# Nanobody substitutions against a Sphingomonas DUF6894 protein

A helical glycine, with no side chain to fill the space above it, marks this site on a DUF6894 domain-containing protein from an unclassified Sphingomonas. Hydrophobic residues lie nearby, with acidic ones around the edges.

Target sequence: MPQYYFHIHNGSGLTPDEEGQDLPGPREAHAAALAGIRSLLAGEVDEGSLDLDGRLEITDALGEPVRTVPFAEAVAVTPPGRENR

Starting nanobody: QVQLVESGGGLVQAGDSLRLSCAASGRTARVLIMGWFRQAPGKERERVASINVIFDRTDYADSVKGRFTISRDNAKRTLYLQMNTLKPEDTAVYYCAAIRSRDNTYWGQGTQVTVSS

A model of the two together, with the target as the first chain:
């Protein structure tokens, strides 16, 4: 199976993935990225904050870009309605 | 922001087991990797075991594979290192690390592990 690497860029900087993960293809790599981001954001919400500034960069075994997944792509956010009535 | 407090070190005989604990407090949500490092006198600090908290992947130094197990308890915000079949060369100060990025790592104070023959 092809190997994919999941590098995280956020306000703290870059955390490279040096080990990678074997997955059948880019679709599965994208699904894994979304799941990882959701897990990270859920932990943040448990601590009373949510910062969507950041992205996960997927590369292949040759270091070539496969996909960049912004944290905001992993969740749908509905702002509160305006109170004006 | 992150505070780490290790415990569980001590003096043991070769072949014994120890379990190290690391209690994490503060803002831990953006910690991407947690790990155990060790430093023996006159040597550089080396990685012993790590866990990527996003993908639940563990990694071990070759010298401890099969003997040491890293784990964590999210509810208690605690990282563990189960050290079995200890050898004199495992003698070191063991440090807990919380890694938010390549350039942003928090360290505990360390706990001494001494393995006599």
């Amino acid at each position: 199976m092809p190997q994919y690497y999941f590098h995280i860029h956020n306000g703290s900087g870059l955390t490279p993935d040096e080990e990678g993960q074997d997955l059948p293809g880019p679709r599965e790599a994208h699904a894994a990225a979304l799941a990882g981001i959701r897990s990270l954001l859920a932990g943040e919400v448990d601590e009373g904050s949510l910062d969507l500034d950041g992205r996960l960069e997927i590369t292949d075994a040759l270091g070539e870009p496969v996909r960049t997944v912004p944290f905001a792509e992993a969740v749908a956010v509905t702002p509160p309605g305006r109170e004006n009535r | 922001q992150v505070q780490l407090v290790e415990s569980g070190g001590g003096l043991v005989q070769a072949g014994d087991s120890l379990r190290l604990s690391c209690a994490a407090s503060g803002r831990t949500a953006r910690v991407l990797i947690m790990g155990w490092f060790r430093q023996a006198p006159g040597k550089e600090r080396e990685r012993v075991a790590s866990i990527n908290v996003i993908f639940d992947r563990t990694d071990y130094a070759d010298s401890v594979k099969g003997r040491f197990t890293i784990s964590r308890d999210n509810a208690k915000r605690t990282l563990y290192l189960q050290m079995n079949t200890l050898k004199p060369e495992d003698t070191a100060v063991y440090y807990c690390a919380a890694i938010r990025s390549r350039d942003n790592t928090y360290w505990g104070q360390g706990t001494q592990v001494t393995v006599s023959s």

Nanobody numbering is sequential along the chain. Every structure and outcome here is computed, and no binding was measured. Each variant is compared with the parent sequence, the best design up to that point.

## L32P

What does proline do in place of CDR1's Leu32? Predicted affinity decreases. Leucine touches target Ile8, Thr15 and Leu40, while the shorter proline reaches only the first two. Neighboring contacts also rearrange, so the lost reach may be only part of the cause.

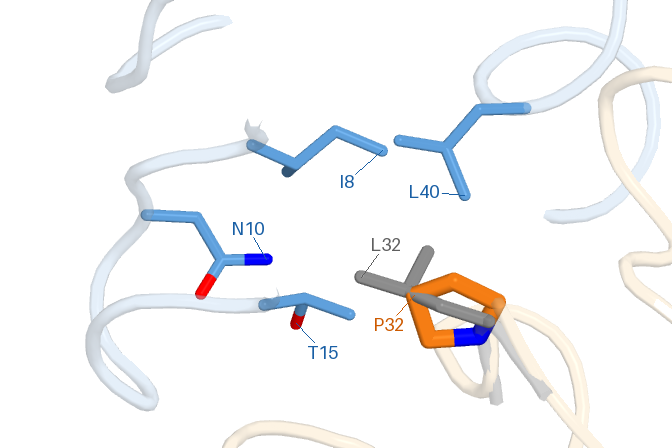
L32P near target Ile8, Thr15 and Leu40, with the old side chain gray, the new one orange and the target's residues blue. In every panel, a dashed line is a polar contact in that particular model; the discussion ignores those that don't recur across predictions.

## I33H

How does histidine fare next door in CDR1? It gives a poorer predicted binder. Ile33 only grazes target Thr15, and histidine adds equally faint contacts with Pro16 and Glu19. Meanwhile, binder Ala29 and Ser101 each lose a packing contact.

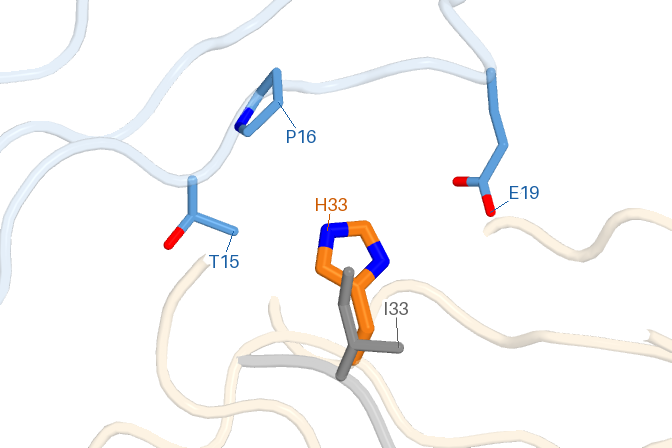
I33H beside target Thr15, Pro16 and Glu19.

## R100E

What follows a charge reversal in CDR3? Predicted affinity increases, and R100E enters the parent sequence. Glutamate keeps the backbone hydrogen bond to target Thr15 but loses arginine's bond to Ser12. Binder Arg30 trades its contacts with target Leu40 and the Asp51 backbone for a salt bridge to Asp51. That bridge also appears with L32P, so the contacts do not settle the cause.

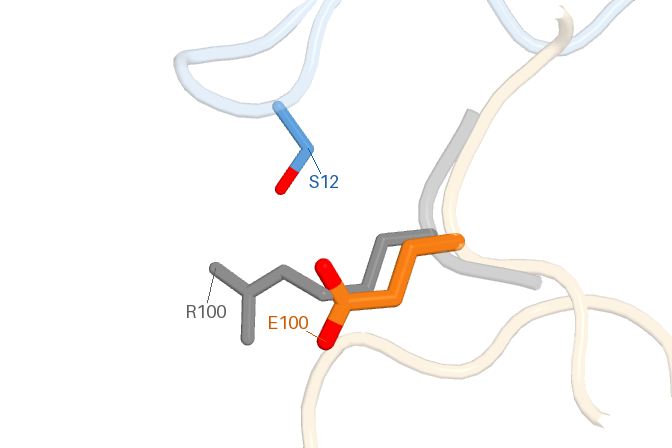
R100E with target Ser12.

## S101V

Can valine stand in for CDR3's Ser101? Predicted affinity decreases sharply, and the complex cannot be modelled reliably. Serine lies against target Ser12 and Gly13 and hydrogen-bonds to the Ser12 backbone. Branched valine has no hydroxyl and probably fits this loop poorly.

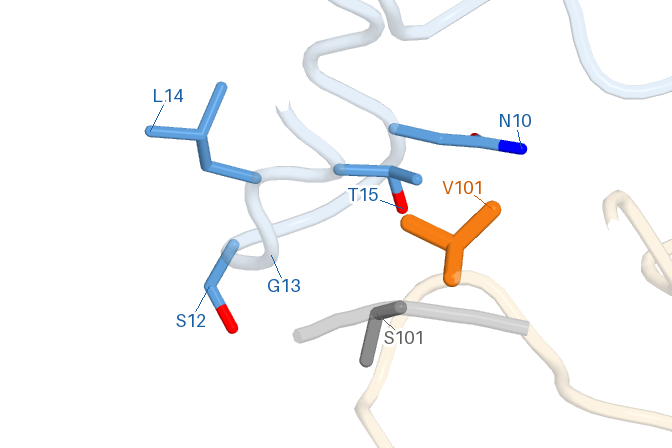
S101V near target Ser12, Gly13 and Leu14.

## A29T

What happens when CDR1's Ala29 becomes threonine? The variant is a far poorer predicted binder. Both residues rest against target Glu44 and Glu47, but the backbone hydrogen bonds from binder positions 28 and 29 to Glu47 disappear. Branching may push the loop out of place.

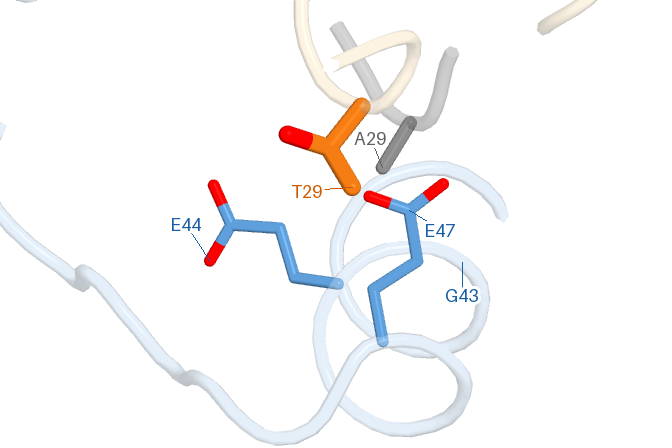
A29T beside target Gly43, Glu44 and Glu47.

## L32A+R102E

How do alanine in CDR1 and glutamate in CDR3 work together? Predicted affinity decreases. Ala32 keeps target Thr15 but loses Ile8 and Leu40. Glu102 retains arginine's backbone pairing with target Leu14 and adds packing against Leu14 and Pro16. Lost hydrophobic contact is a plausible cause, though neither substitution is tested alone.

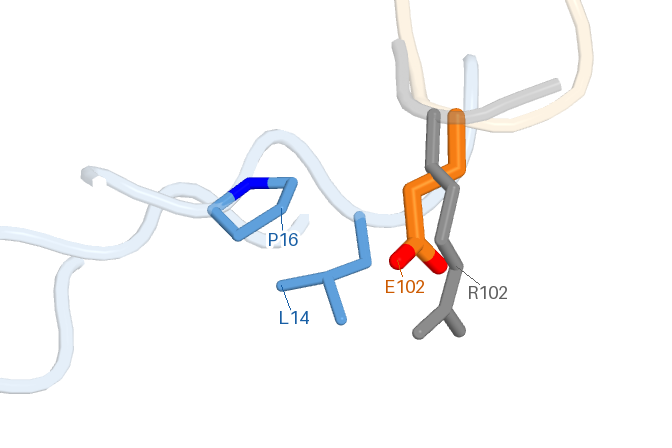
R102E beside target Leu14 and Pro16.

## G26I+R102S

What about isoleucine in CDR1 with serine in CDR3? The result is a large decrease in predicted affinity. Position 26 only brushes target Glu47 before and after. Ser102 keeps the backbone pairing with target Leu14 and adds another hydrogen bond there. These contacts explain neither the loss nor which substitution causes it.

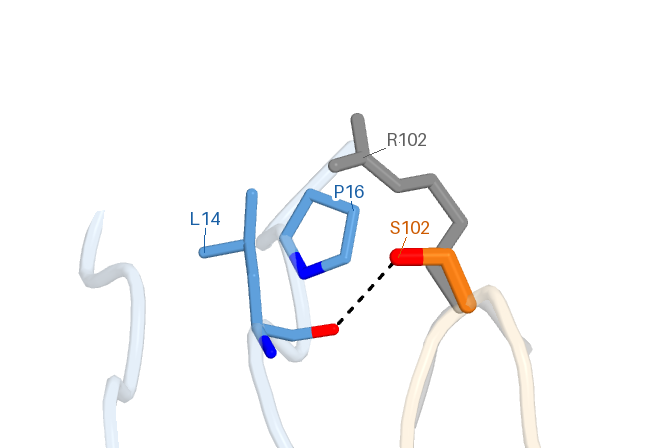
R102S beside target Leu14 and Pro16.

## F55L

Can leucine do the job of CDR2's Phe55? It makes a much poorer predicted binder, with no dependable placement on the target. Phenylalanine lies against target Phe6 and the helical Gly36. A flat ring probably covers this surface in a way that leucine cannot.

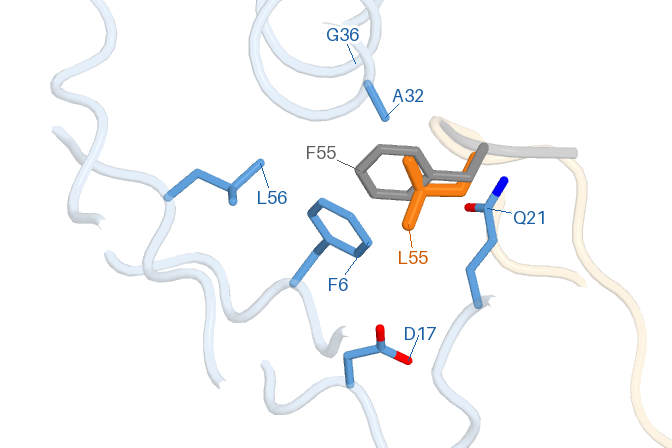
F55L among target Phe6, Ala32, Gly36 and Leu56.

## A29R

Does arginine suit position 29, beside the target's glutamates? Predicted affinity decreases steeply. Arginine keeps alanine's contacts and adds a hydrogen bond to target Ser49, but forms no salt bridge. Binder Arg57 loses its packing against target Gly20, as it also does with A29T, perhaps reflecting a shift of the whole nanobody.

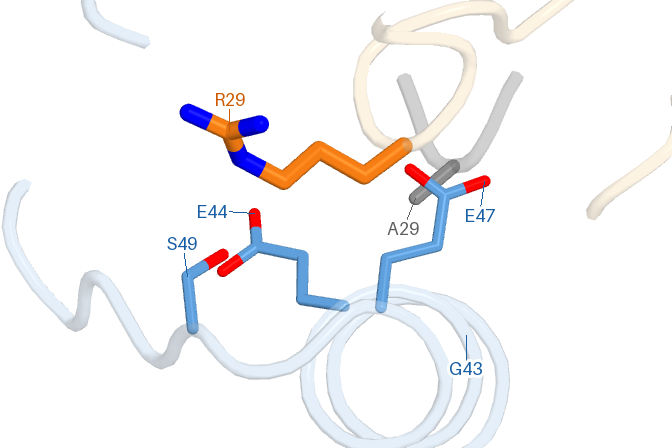
A29R near target Glu44, Glu47 and Ser49.

## A29N

How does asparagine fare at the same position? This too is a far poorer predicted binder. Alanine's contacts with target Glu44 and Glu47 survive, yet binder Arg57 again loses its packing against target Gly20. The extra bulk may be hard to accommodate.

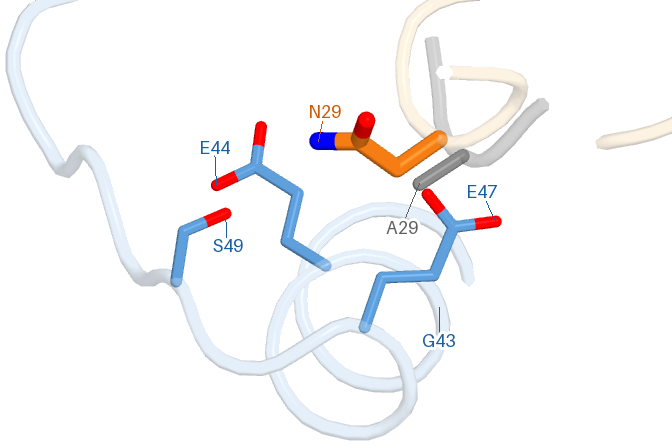
A29N near target Gly43, Glu44 and Glu47.

## V53L+I54V

What comes of enlarging one CDR2 side chain and trimming the next? Predicted affinity increases, and both substitutions are carried forward. Val53 has no consistent contact, whereas leucine grazes target Ser39. Val54 touches target Ile8 as well as the Gly36 and Leu40 that isoleucine meets in the parent sequence. Binder Arg102 also gains contact with target Pro16. The hydrophobic fit may be closer, but the credit belongs to the pair.

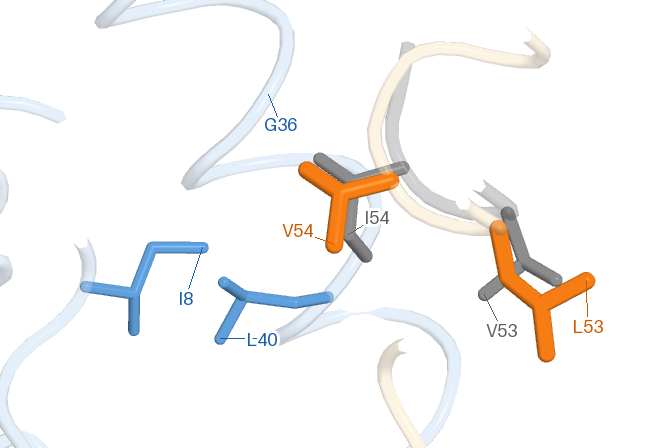
V53L+I54V near target Ile8, Gly36 and Leu40.

## A29K

What does lysine bring to position 29? A poorer predicted binder results. Lysine keeps alanine's contacts with target Glu47 and hydrogen-bonds to Ser49, but leaves Glu44. Binder Arg30 also loses its salt bridge to that glutamate, again suggesting that a larger residue unsettles the fit.

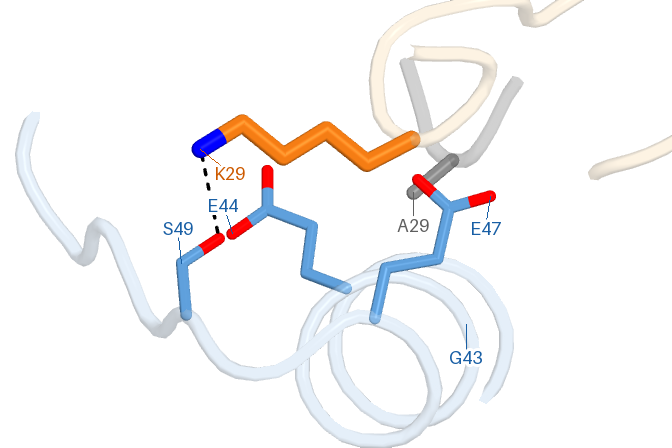
A29K near target Glu44, Glu47 and Ser49.

## L32N

Can polar asparagine replace Leu32? Predicted affinity is essentially unchanged, and the parent sequence keeps leucine. Both now touch target Ile8 and Thr15, and asparagine adds a hydrogen bond to Thr15. That bond may offset the loss of hydrophobic character.

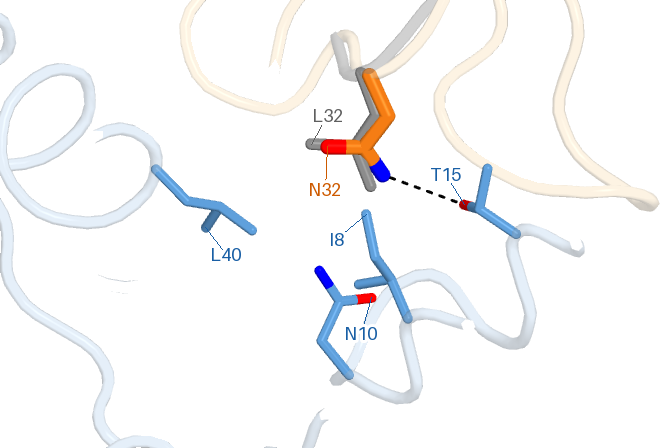
L32N near target Ile8, Asn10 and Thr15.

## D59Y

What happens when CDR2's Asp59 becomes tyrosine? The variant is a better predicted binder and becomes the parent sequence. Aspartate holds a negative charge against target Glu19. Tyrosine keeps the contact without the charge, and the binder's framework Arg47 gains a salt bridge to target Glu18. Relief of repulsion is the likely reason.

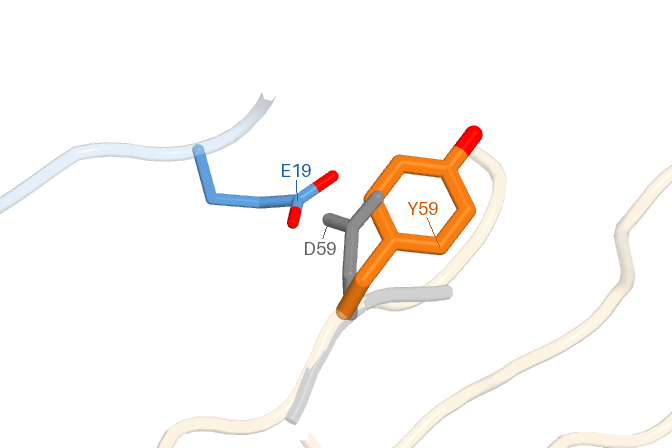
D59Y beside target Glu19.

## V54I+E100R

What if positions 54 and 100 return to their starting residues? Predicted affinity decreases. Isoleucine loses valine's contact with target Ile8, while arginine makes the same backbone hydrogen bond to target Thr15 as glutamate. This agrees with the earlier gains without separating the two effects.

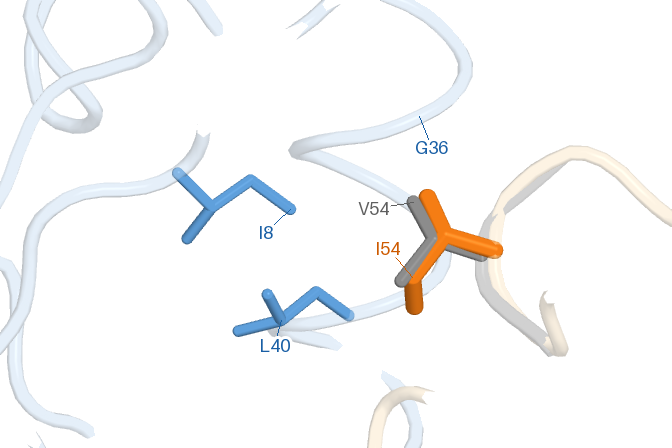
V54I near target Ile8, Gly36 and Leu40.

## A29L+V54H

How does leucine at 29 combine with histidine at 54? Predicted affinity decreases greatly. Leu29 preserves alanine's contacts. His54 leaves target Ile8 and Gly36, stays against Leu40 and hydrogen-bonds to Ser39. A polar ring may suit this hydrophobic patch poorly, but every other replacement of Ala29 is also unfavorable, so either substitution could be responsible.

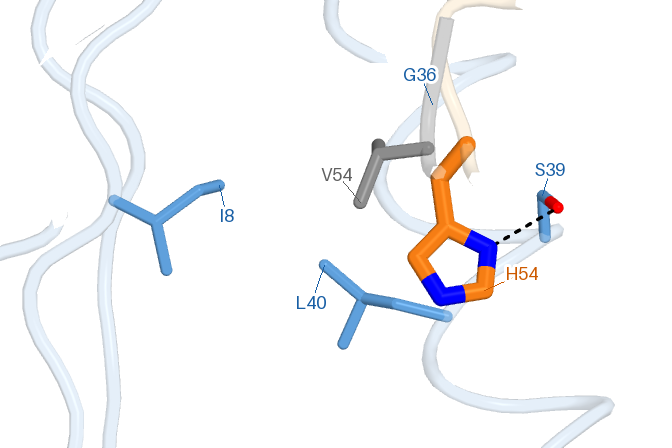
V54H among target Ile8, Gly36, Ser39 and Leu40.

## R57Q

Can glutamine take over from CDR2's Arg57? It yields a poorer predicted binder. The hydrogen bond to the target's Gly20 backbone and the contact with Gln21 remain, but the Asp17 salt bridge and Gly20 packing go. Binder Val54 also loses target Ile8. Positive charge probably matters beside this acidic loop.

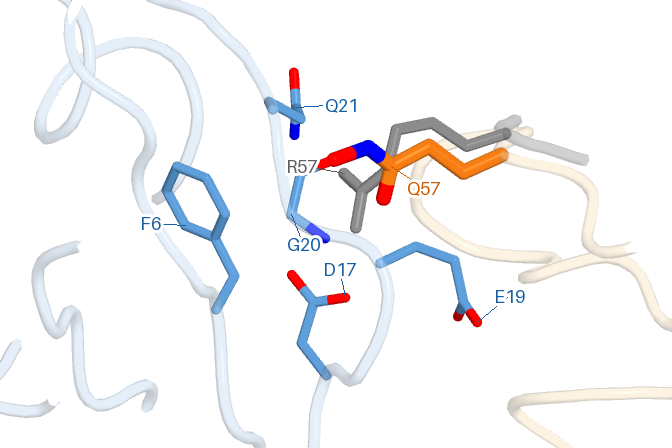
R57Q near target Asp17, Gly20 and Gln21.

## What does this target want from a binder?

The best design carries V53L+I54V+D59Y+R100E. It is a far better predicted binder than the starting nanobody, and its interface is modelled with confidence.

Final sequence: QVQLVESGGGLVQAGDSLRLSCAASGRTARVLIMGWFRQAPGKERERVASINLVFDRTYYADSVKGRFTISRDNAKRTLYLQMNTLKPEDTAVYYCAAIESRDNTYWGQGTQVTVSS

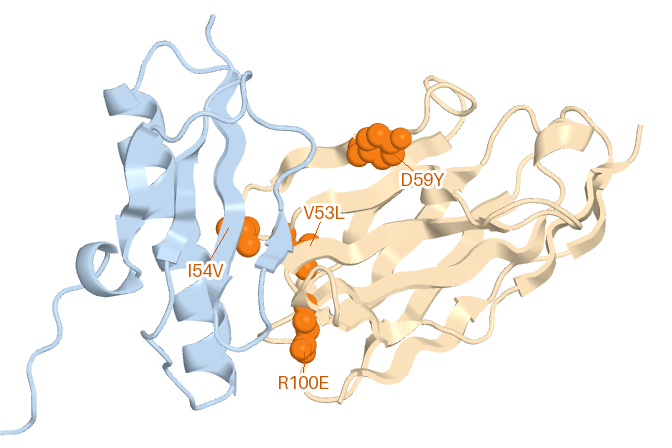
The final complex, with the target pale blue, the binder pale orange and side chains that differ from the start as orange spheres.

At the center, the predictions favor an aromatic ring at binder position 55, over target Phe6 and Gly36. Beside it, compact Val54, introduced together with Leu53, meets target Ile8, Gly36 and Leu40. Position 32 accepts leucine or asparagine against target Ile8 and Thr15.

The target's acidic edges pair with binder Arg30, Arg47 and Arg57, and neutral Tyr59 is favored over aspartate beside target Glu19. Charge preferences are local, however, since glutamate is favored over arginine at binder position 100.

Small residues are preferred where the binder lies close to the target: Ala29 against the Glu44 and Glu47 helix, and Ser101 against the Ser12 and Gly13 loop. The predictions argue against enlarging Ala29, placing valine at 101, proline at 32 or histidine at 33, and giving up the ring at 55 or the charge at 57.